# Substitutions in a nanobody designed against ThiS

The starting design was a nanobody (VHH) modelled against the strands and adjoining loops of the sulfur carrier protein ThiS from Chlorobiaceae. All structures and binding changes were computed predictions, not laboratory measurements.

Target sequence: MSTIHITLNGQKRELPSGSSVADLLKLESADSLKVAVVVNEQIVRPDDRASHLLQKSDQVEILVFAGGG

Starting nanobody: QLQLVESGGGLVQAGGSLRLSCTASGSTDLMGWFRQGPGKEREFVAYINSGGDIIYYADSVKGRFTISRDNAKNTLYLQMNSLKSEDTAVYYCAAFFRRGDREYLVWGKGTRVTVSS

The two are predicted to dock like this:
């Protein structure tokens, strides 16, 4: 019973409580892609992703700007 | 600095169509549309990458809206068909781009779309 809900690219997504942005990228199989990550209209840079903890009702966009990798 | 200018908003009856444009002052890696309806948070609508081969739509607009871009003109488009009252919002253009080691997210000032019944 340790989950939160966020919005990911306009859809609800359930995650374990305490998940980081880096954890989300791994769960979405996007951790090897060239992406921009925006949380609540703010960029989360690569260096900050492992330490940025997601919270309930966060609005997240994972924007792929280059495929394959 | 990169500038984004939206145009094409206006008043339209339900079931109608509008085409929004957003001209960037330079090249971008990603461009997208967001919108903010009355009393609501800004929400994602669609994005497109520089190659035009990666496109994503929010479920609420899928099948009705089409995003496209013309890289020679640095211009992003949103064709909005079958408009509904719930599409009433200020539509914001956004661009993501990289220069050197830094990443930038820039927003336009928005263009207002009002869908009347």
């Amino acid at each position: 019973m340790s989950t939160i809900h966020i919005t990911l690219n306009g859809q609800k997504r359930e995650l374990p409580s305490g998940s980081s942005v880096a954890d989300l990228l791994k769960l979405e199989s996007a951790d090897s892609l060239k992406v921009a990550v925006v949380v609540n209209e703010q960029i989360v840079r690569p260096d900050d992703r492992a330490s940025h903890l997601l919270q309930k009702s966060d609005q997240v966009e994972i924007l792929v700007f280059a495929g394959g990798g | 600095q990169l500038q984004l200018v939206e145009s094409g908003g206006g008043l339209v009856q339900a079931g109608g169509s509008l085409r929004l444009s957003c001209t960037a002052s330079g090249s971008t890696d990603l461009m997208g549309w967001f919108r903010q309806g009355p009393g609501k948070e800004r929400e994602f609508v669609a994005y497109i990458n520089s190659g035009g081969d990666i496109i994503y739509y929010a479920d609420s607009v899928k099948g009705r809206f089409t995003i496209s871009r013309d890289n020679a003109k640095n211009t992003l488009y949103l064709q909005m068909n079958s408009l509904k009252s719930e599409d009433t919002a200020v539509y914001y253009c956004a661009a993501f781009f990289r220069r050197g080691d830094r990443e930038y997210l820039v927003w336009g000032k928005g263009t207002r779309v009002t869908v009347s019944s």

Numbering is sequential along each chain and follows no antibody scheme. Residues belong to the binder unless labelled as the target's.

L30, Y47, N49, I54 and R98 lay against the hydrophobic target stretch L63, V64 and F65, with Y47 also hydrogen bonding to the backbone of target V64. F96 and L105 extended this surface toward target A36, V38 and I43. Polar contacts included a salt bridge from R42 to target E41 and hydrogen bonds from binder E41 to target Q59 and from D59 to target Q11. Each mutant was built on, and compared with, the best design so far, termed the template.

1. F96→L replaced a ring that rested on target A36, I43 and F65. As for binding, the mutant was predicted to end up worse than the template. It could not be placed confidently on the target, but leucine probably covered this hydrophobic patch less fully.

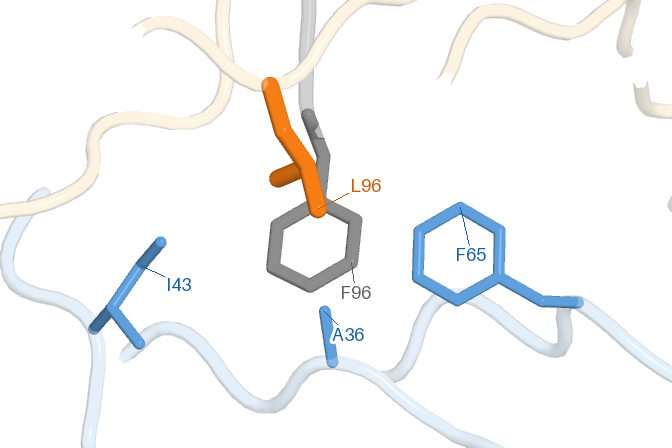
F96→L beside target A36, I43 and F65, with the old side chain in gray, the new one in orange and target residues in blue. The close-ups each come from a single predicted structure, whose polar contacts are dashed; the text follows the consensus of the predictions, so the two can differ.

2. D29→G/E103→D/Y104→F altered peripheral residues: D29 grazed target F65, E103 grazed target I43, R45 and P46, and Y104 just reached target I43. This variant was predicted to engage the target less strongly than the template did. No reliable pose emerged, and the loss could not be assigned to any one substitution.

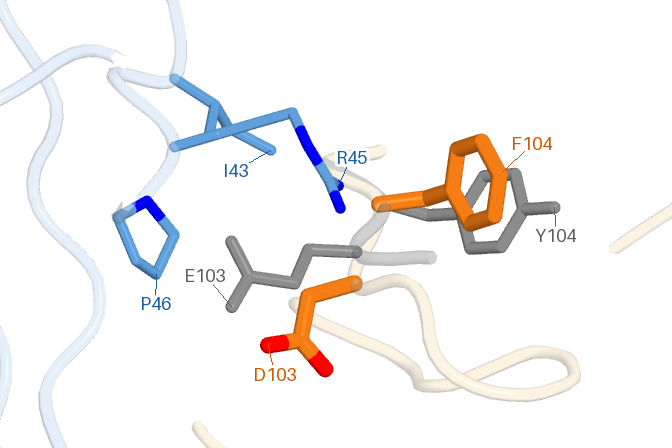
E103→D/Y104→F overlaid on the template's pose, with target I43, R45 and P46.

3. E103→M changed only the glutamate at the edge of target I43, R45 and P46. With methionine in place, predicted binding was weaker than for the template. Its contacts were uncertain, although removing a negative charge near target R45 may have cost some electrostatic attraction.

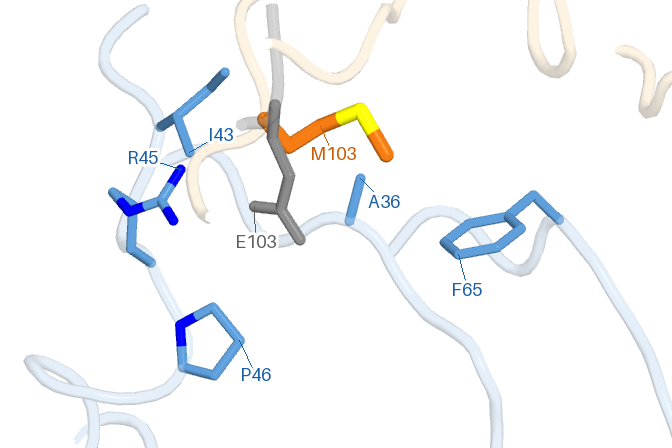
E103→M overlaid on the template's pose, with target A36, I43, R45, P46 and F65.

4. D29→T/I54→L/Y56→W replaced residues that respectively brushed target F65, lay on target V64 and lay on target N9. The combination was flagged for a large predicted loss of affinity. No dependable binding geometry was found. The bulky tryptophan or the differently branched leucine may have fitted poorly, but the substitutions were not separated.

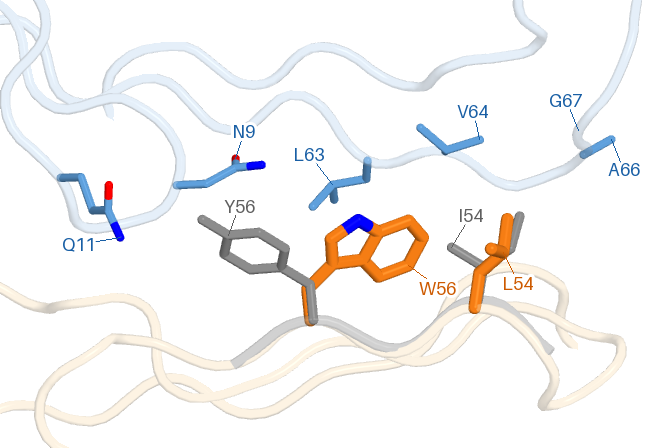
I54→L/Y56→W overlaid on the template's pose, with target N9, Q11, L63, V64, A66 and G67.

5. Y47→F/N49→S/Y56→R altered the tyrosine that contacted target L63 and the V64 backbone, along with the residues against target F65 and N9. As for this set, the binder ended up with worse predicted binding. Its placement was unresolved. Phenylalanine lacks the hydrogen-bonding hydroxyl of tyrosine, though any of the substitutions could have contributed.

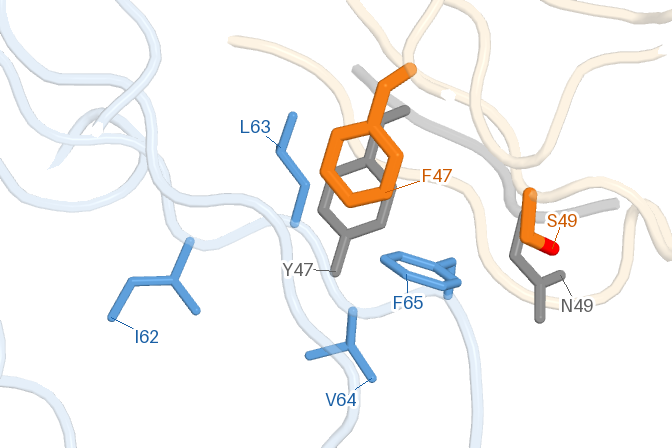
Y47→F/N49→S beside target I62, L63, V64 and F65.

6. I54→V shortened the side chain lying against target V64. The valine variant engaged the target less strongly than the template did in the prediction. It had no well-defined pose, but the result suggested that reach mattered here, since valine is similarly branched and only one carbon smaller.

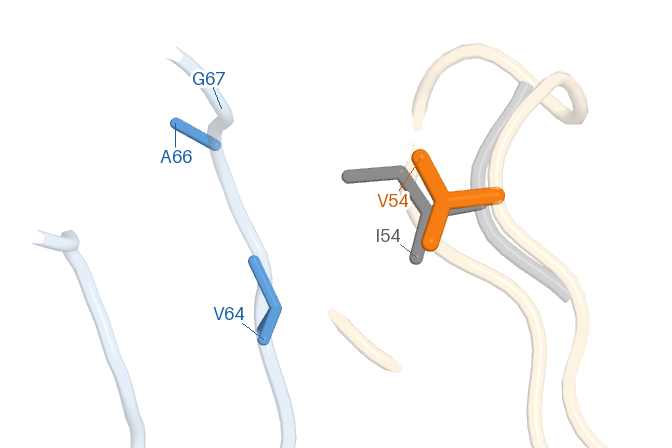
I54→V overlaid on the template's pose, with target V64, A66 and G67.

7. Y47→N removed the ring on target L63 and the hydroxyl bonded to the target V64 backbone. With asparagine in place, binding was expected to be weaker than for the template. New contacts could not be established. Asparagine can form hydrogen bonds, but was probably too short to reach the same partner.

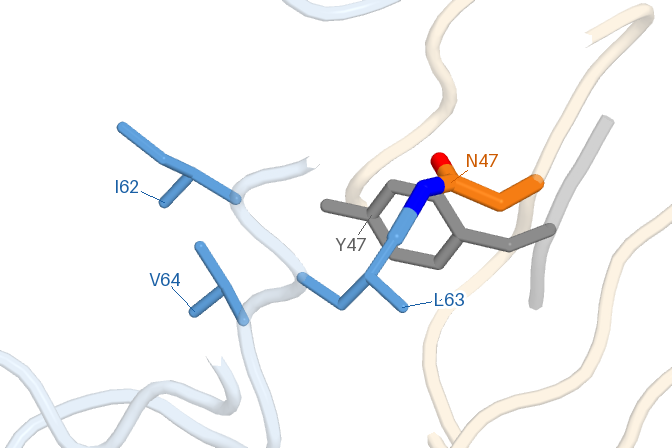
Y47→N beside target I62, L63 and V64.

8. Y47→F kept the ring that met target L63 and removed only the hydroxyl directed at target V64. This substitution was flagged for a predicted affinity loss. Although the pose was uncertain, so small a change pointed to the hydrogen bond with the target backbone as a contributor in its own right.

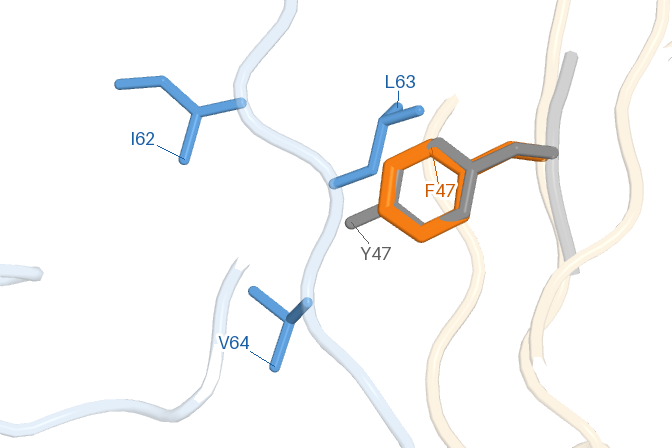
Y47→F beside target I62, L63 and V64.

9. F96→D put a carboxylate in place of the ring contacting target A36, I43 and F65. As for this mutant, it was predicted to bind far worse. No trustworthy complex was obtained. Burying a charge against nonpolar side chains is costly, which may explain why aspartate fared worse than leucine.

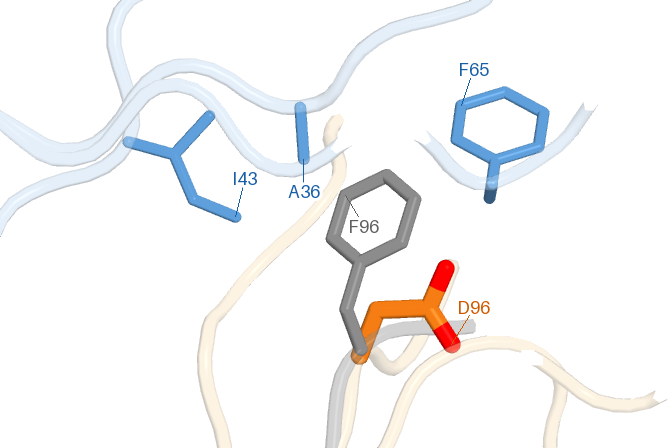
F96→D overlaid on the template's pose, with target A36, I43 and F65.

10. Y47→R exchanged the tyrosine on target L63 and V64 for a long, positively charged side chain. The variant was computed to engage the target less strongly than the template did. Its orientation was unclear. Arginine donates hydrogen bonds, but presumably could not reproduce a hydroxyl held in position by a rigid ring.

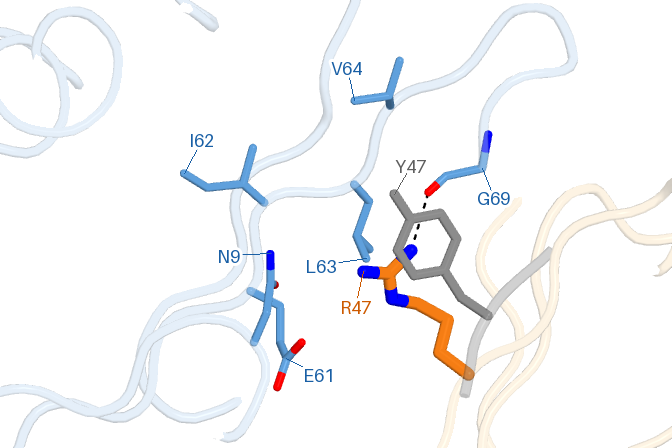
Y47→R beside target N9, E61, I62, L63, V64 and G69.

11. L30→P replaced a leucine nestled against target L63 and F65. With proline in place, modelled binding was weaker than for the template. The mutant lacked a reliable pose. Proline restricts the backbone and has no amide hydrogen, so it may have distorted this segment.

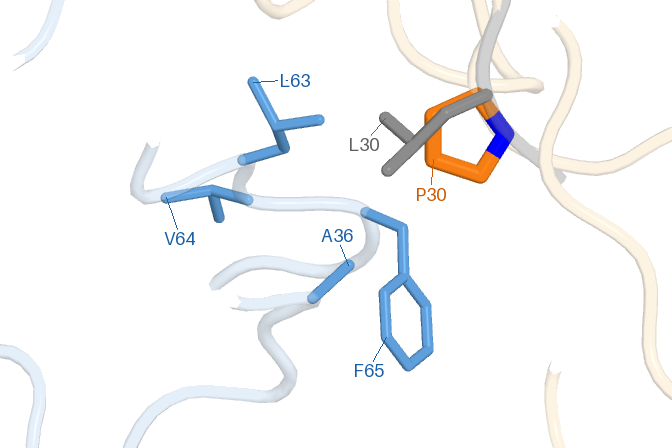
L30→P overlaid on the template's pose, with target A36, L63, V64 and F65.

12. S50→T added a methyl group to a residue with no persistent target contact. It was flagged for a predicted affinity gain, and the mutant became the template. T50 likewise made no lasting contact, but D29 settled onto target F65, A58 met target G10, and the R42 backbone hydrogen bonded to target Q59, while N49 left target F65. The effect was probably indirect, perhaps through a shift in the neighbouring backbone.

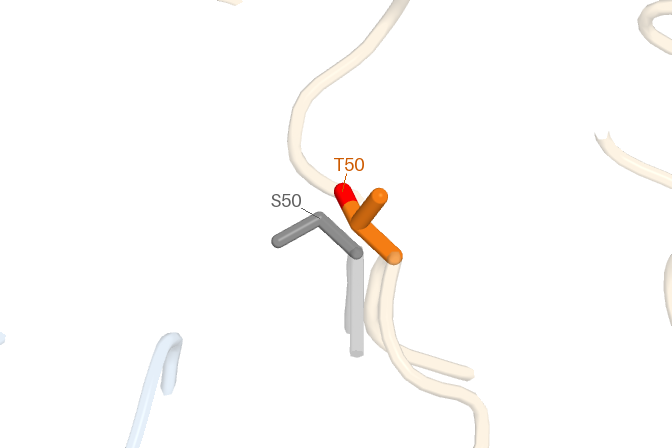
S50→T, with no target residue near enough to be drawn.

13. F96→I placed a β-branched side chain where the ring had met target A36, I43 and F65. As for isoleucine here, the binder ended up with far worse predicted binding. Its contacts could not be defined. Together with the leucine result, this suggested that hydrophobicity alone did not replace the size and flat face of phenylalanine.

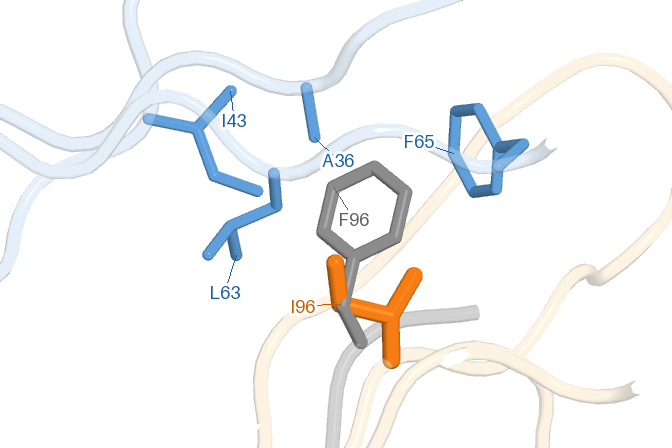
F96→I overlaid on the template's pose, with target A36, I43, L63 and F65.

14. L30→V trimmed the side chain against target L63 and F65. The variant was predicted to engage the target far more strongly than the template did, and was carried forward. V30 kept the same partners, Y47 gained a hydrogen bond to the target I62 backbone, and I54 lost a contact with target A66. The compact valine may have allowed closer seating without the backbone constraints of proline.

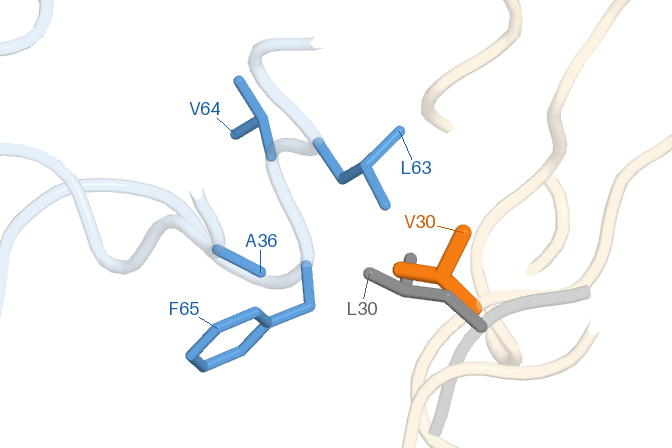
L30→V beside target A36, L63, V64 and F65.

15. R102→G removed a side chain at a position that only skimmed target R45. With glycine in place, predicted binding was about the same, and the template was retained. G102 still skimmed target R45, while D59 lost a backbone hydrogen bond with target G10. The arginine apparently offered little net benefit.

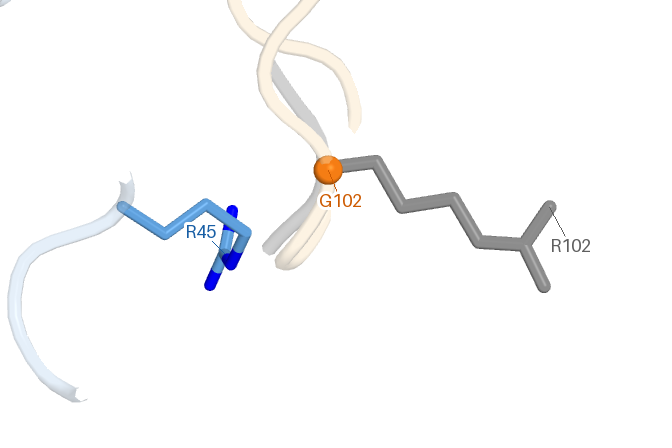
R102→G beside target R45.

16. E103→K reversed the charge of a residue that now leaned on target I43. The substitution was flagged for a large predicted affinity loss. No credible pose resulted. Repulsion from nearby target R45 was a plausible cause, consistent with the milder penalty for neutral methionine on the earlier template.

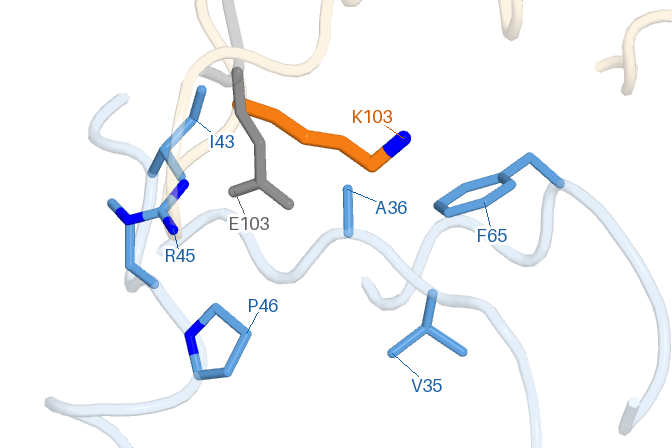
E103→K overlaid on the template's pose, with target V35, A36, I43, R45, P46 and F65.

17. V30→F enlarged the residue facing target L63 and F65. As for this substitution, the binder was predicted to end up binding far worse. F30 kept those partners, and F44, Y47 and Y56 gained contacts with target G10, E61 and L63, respectively. However, Y47 lost its hydrogen bonds to the target I62 and V64 backbone, and binder E41 lost its bond to target Q59. The larger ring probably pushed the surfaces out of alignment.

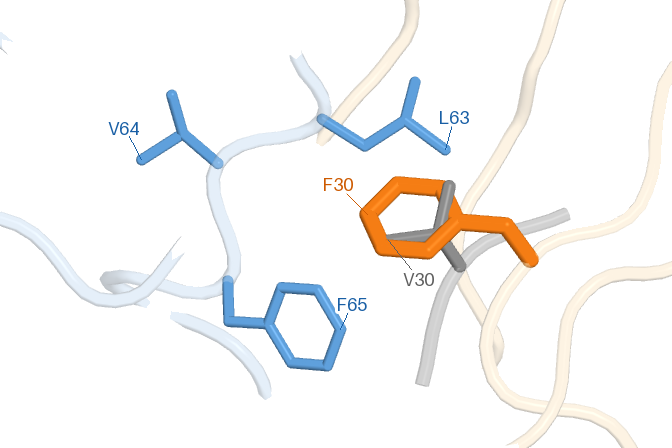
V30→F beside target L63, V64 and F65.

18. R98→N replaced an arginine lying against target F65. The variant was expected to engage the target less strongly than the template did. N98 scarcely reached target F65, suggesting that the length of arginine had supplied useful contact with the ring.

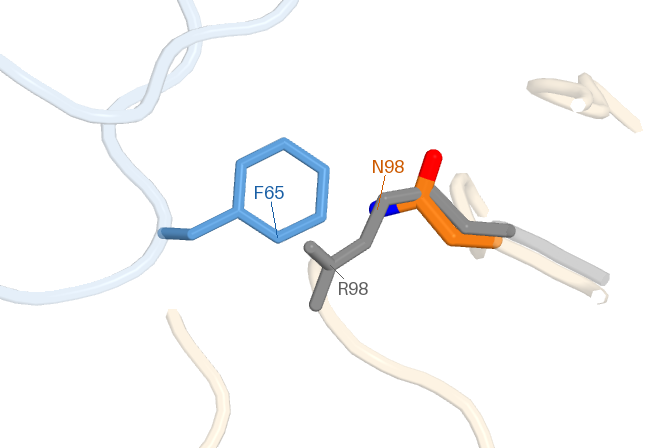
R98→N beside target F65.

19. D53→G/I54→Y/Y56→S changed a residue without stable target contact and those resting on target V64 and N9. With these substitutions in place, predicted binding was stronger, and the mutant became the template. Y54 spanned target V64, A66 and G67, G53 still had no regular partner, and S56 only grazed target N9 and Q11. Y47 lost its bond to the target I62 backbone. The wider reach of tyrosine may have helped, in keeping with the penalty for valine, but no mutant isolated its effect.

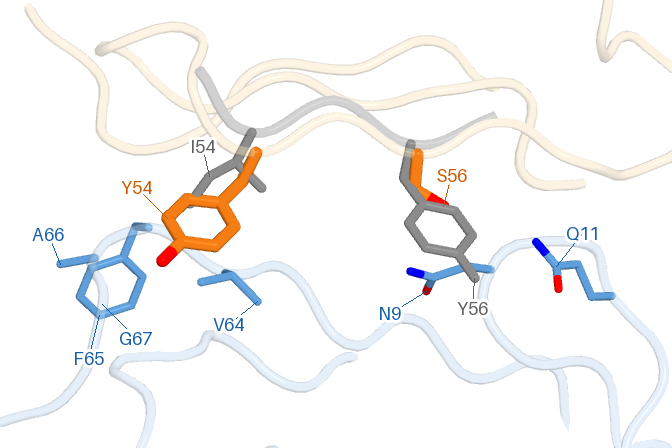
I54→Y/Y56→S beside target N9, Q11, V64, F65, A66 and G67.

The best design overall carried L30→V/S50→T/D53→G/I54→Y/Y56→S. It had a confidently modelled interface and was predicted to bind far better than the starting nanobody.

Final nanobody: QLQLVESGGGLVQAGGSLRLSCTASGSTDVMGWFRQGPGKEREFVAYINTGGGYISYADSVKGRFTISRDNAKNTLYLQMNSLKSEDTAVYYCAAFFRRGDREYLVWGKGTRVTVSS

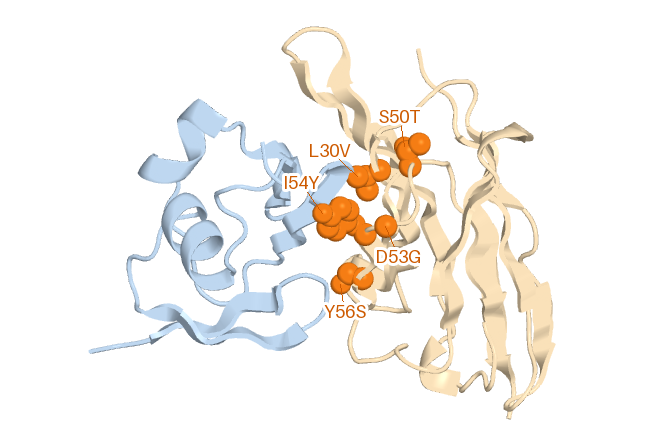
The whole final complex, with the target in pale blue, the binder in pale orange and side chains differing from the start as orange spheres.

The predictions favored a binder fitted closely to target L63, V64 and F65. That meant a compact valine at position 30, a tyrosine at 47 to bond with the target backbone, and a long arginine at 98. Threonine was preferred at 50, as was tyrosine at 54 when accompanied by G53 and S56. Near target I43 and R45, the predictions favored an acidic E103 and an aromatic F96, although F96 was not among the final design's steady contacts, which left its role partly unexplained. The polar contacts of binder E41, R42 and D59 and the packing of F34, F44, L105 and W107 were present in the final design, but these positions were never varied. The changes to avoid, by these predictions, were proline or a bulky ring at 30, loss of the tyrosine hydroxyl at 47, shorter side chains at 54 or 98, aliphatic or acidic residues at 96, and removal or especially reversal of the charge at 103.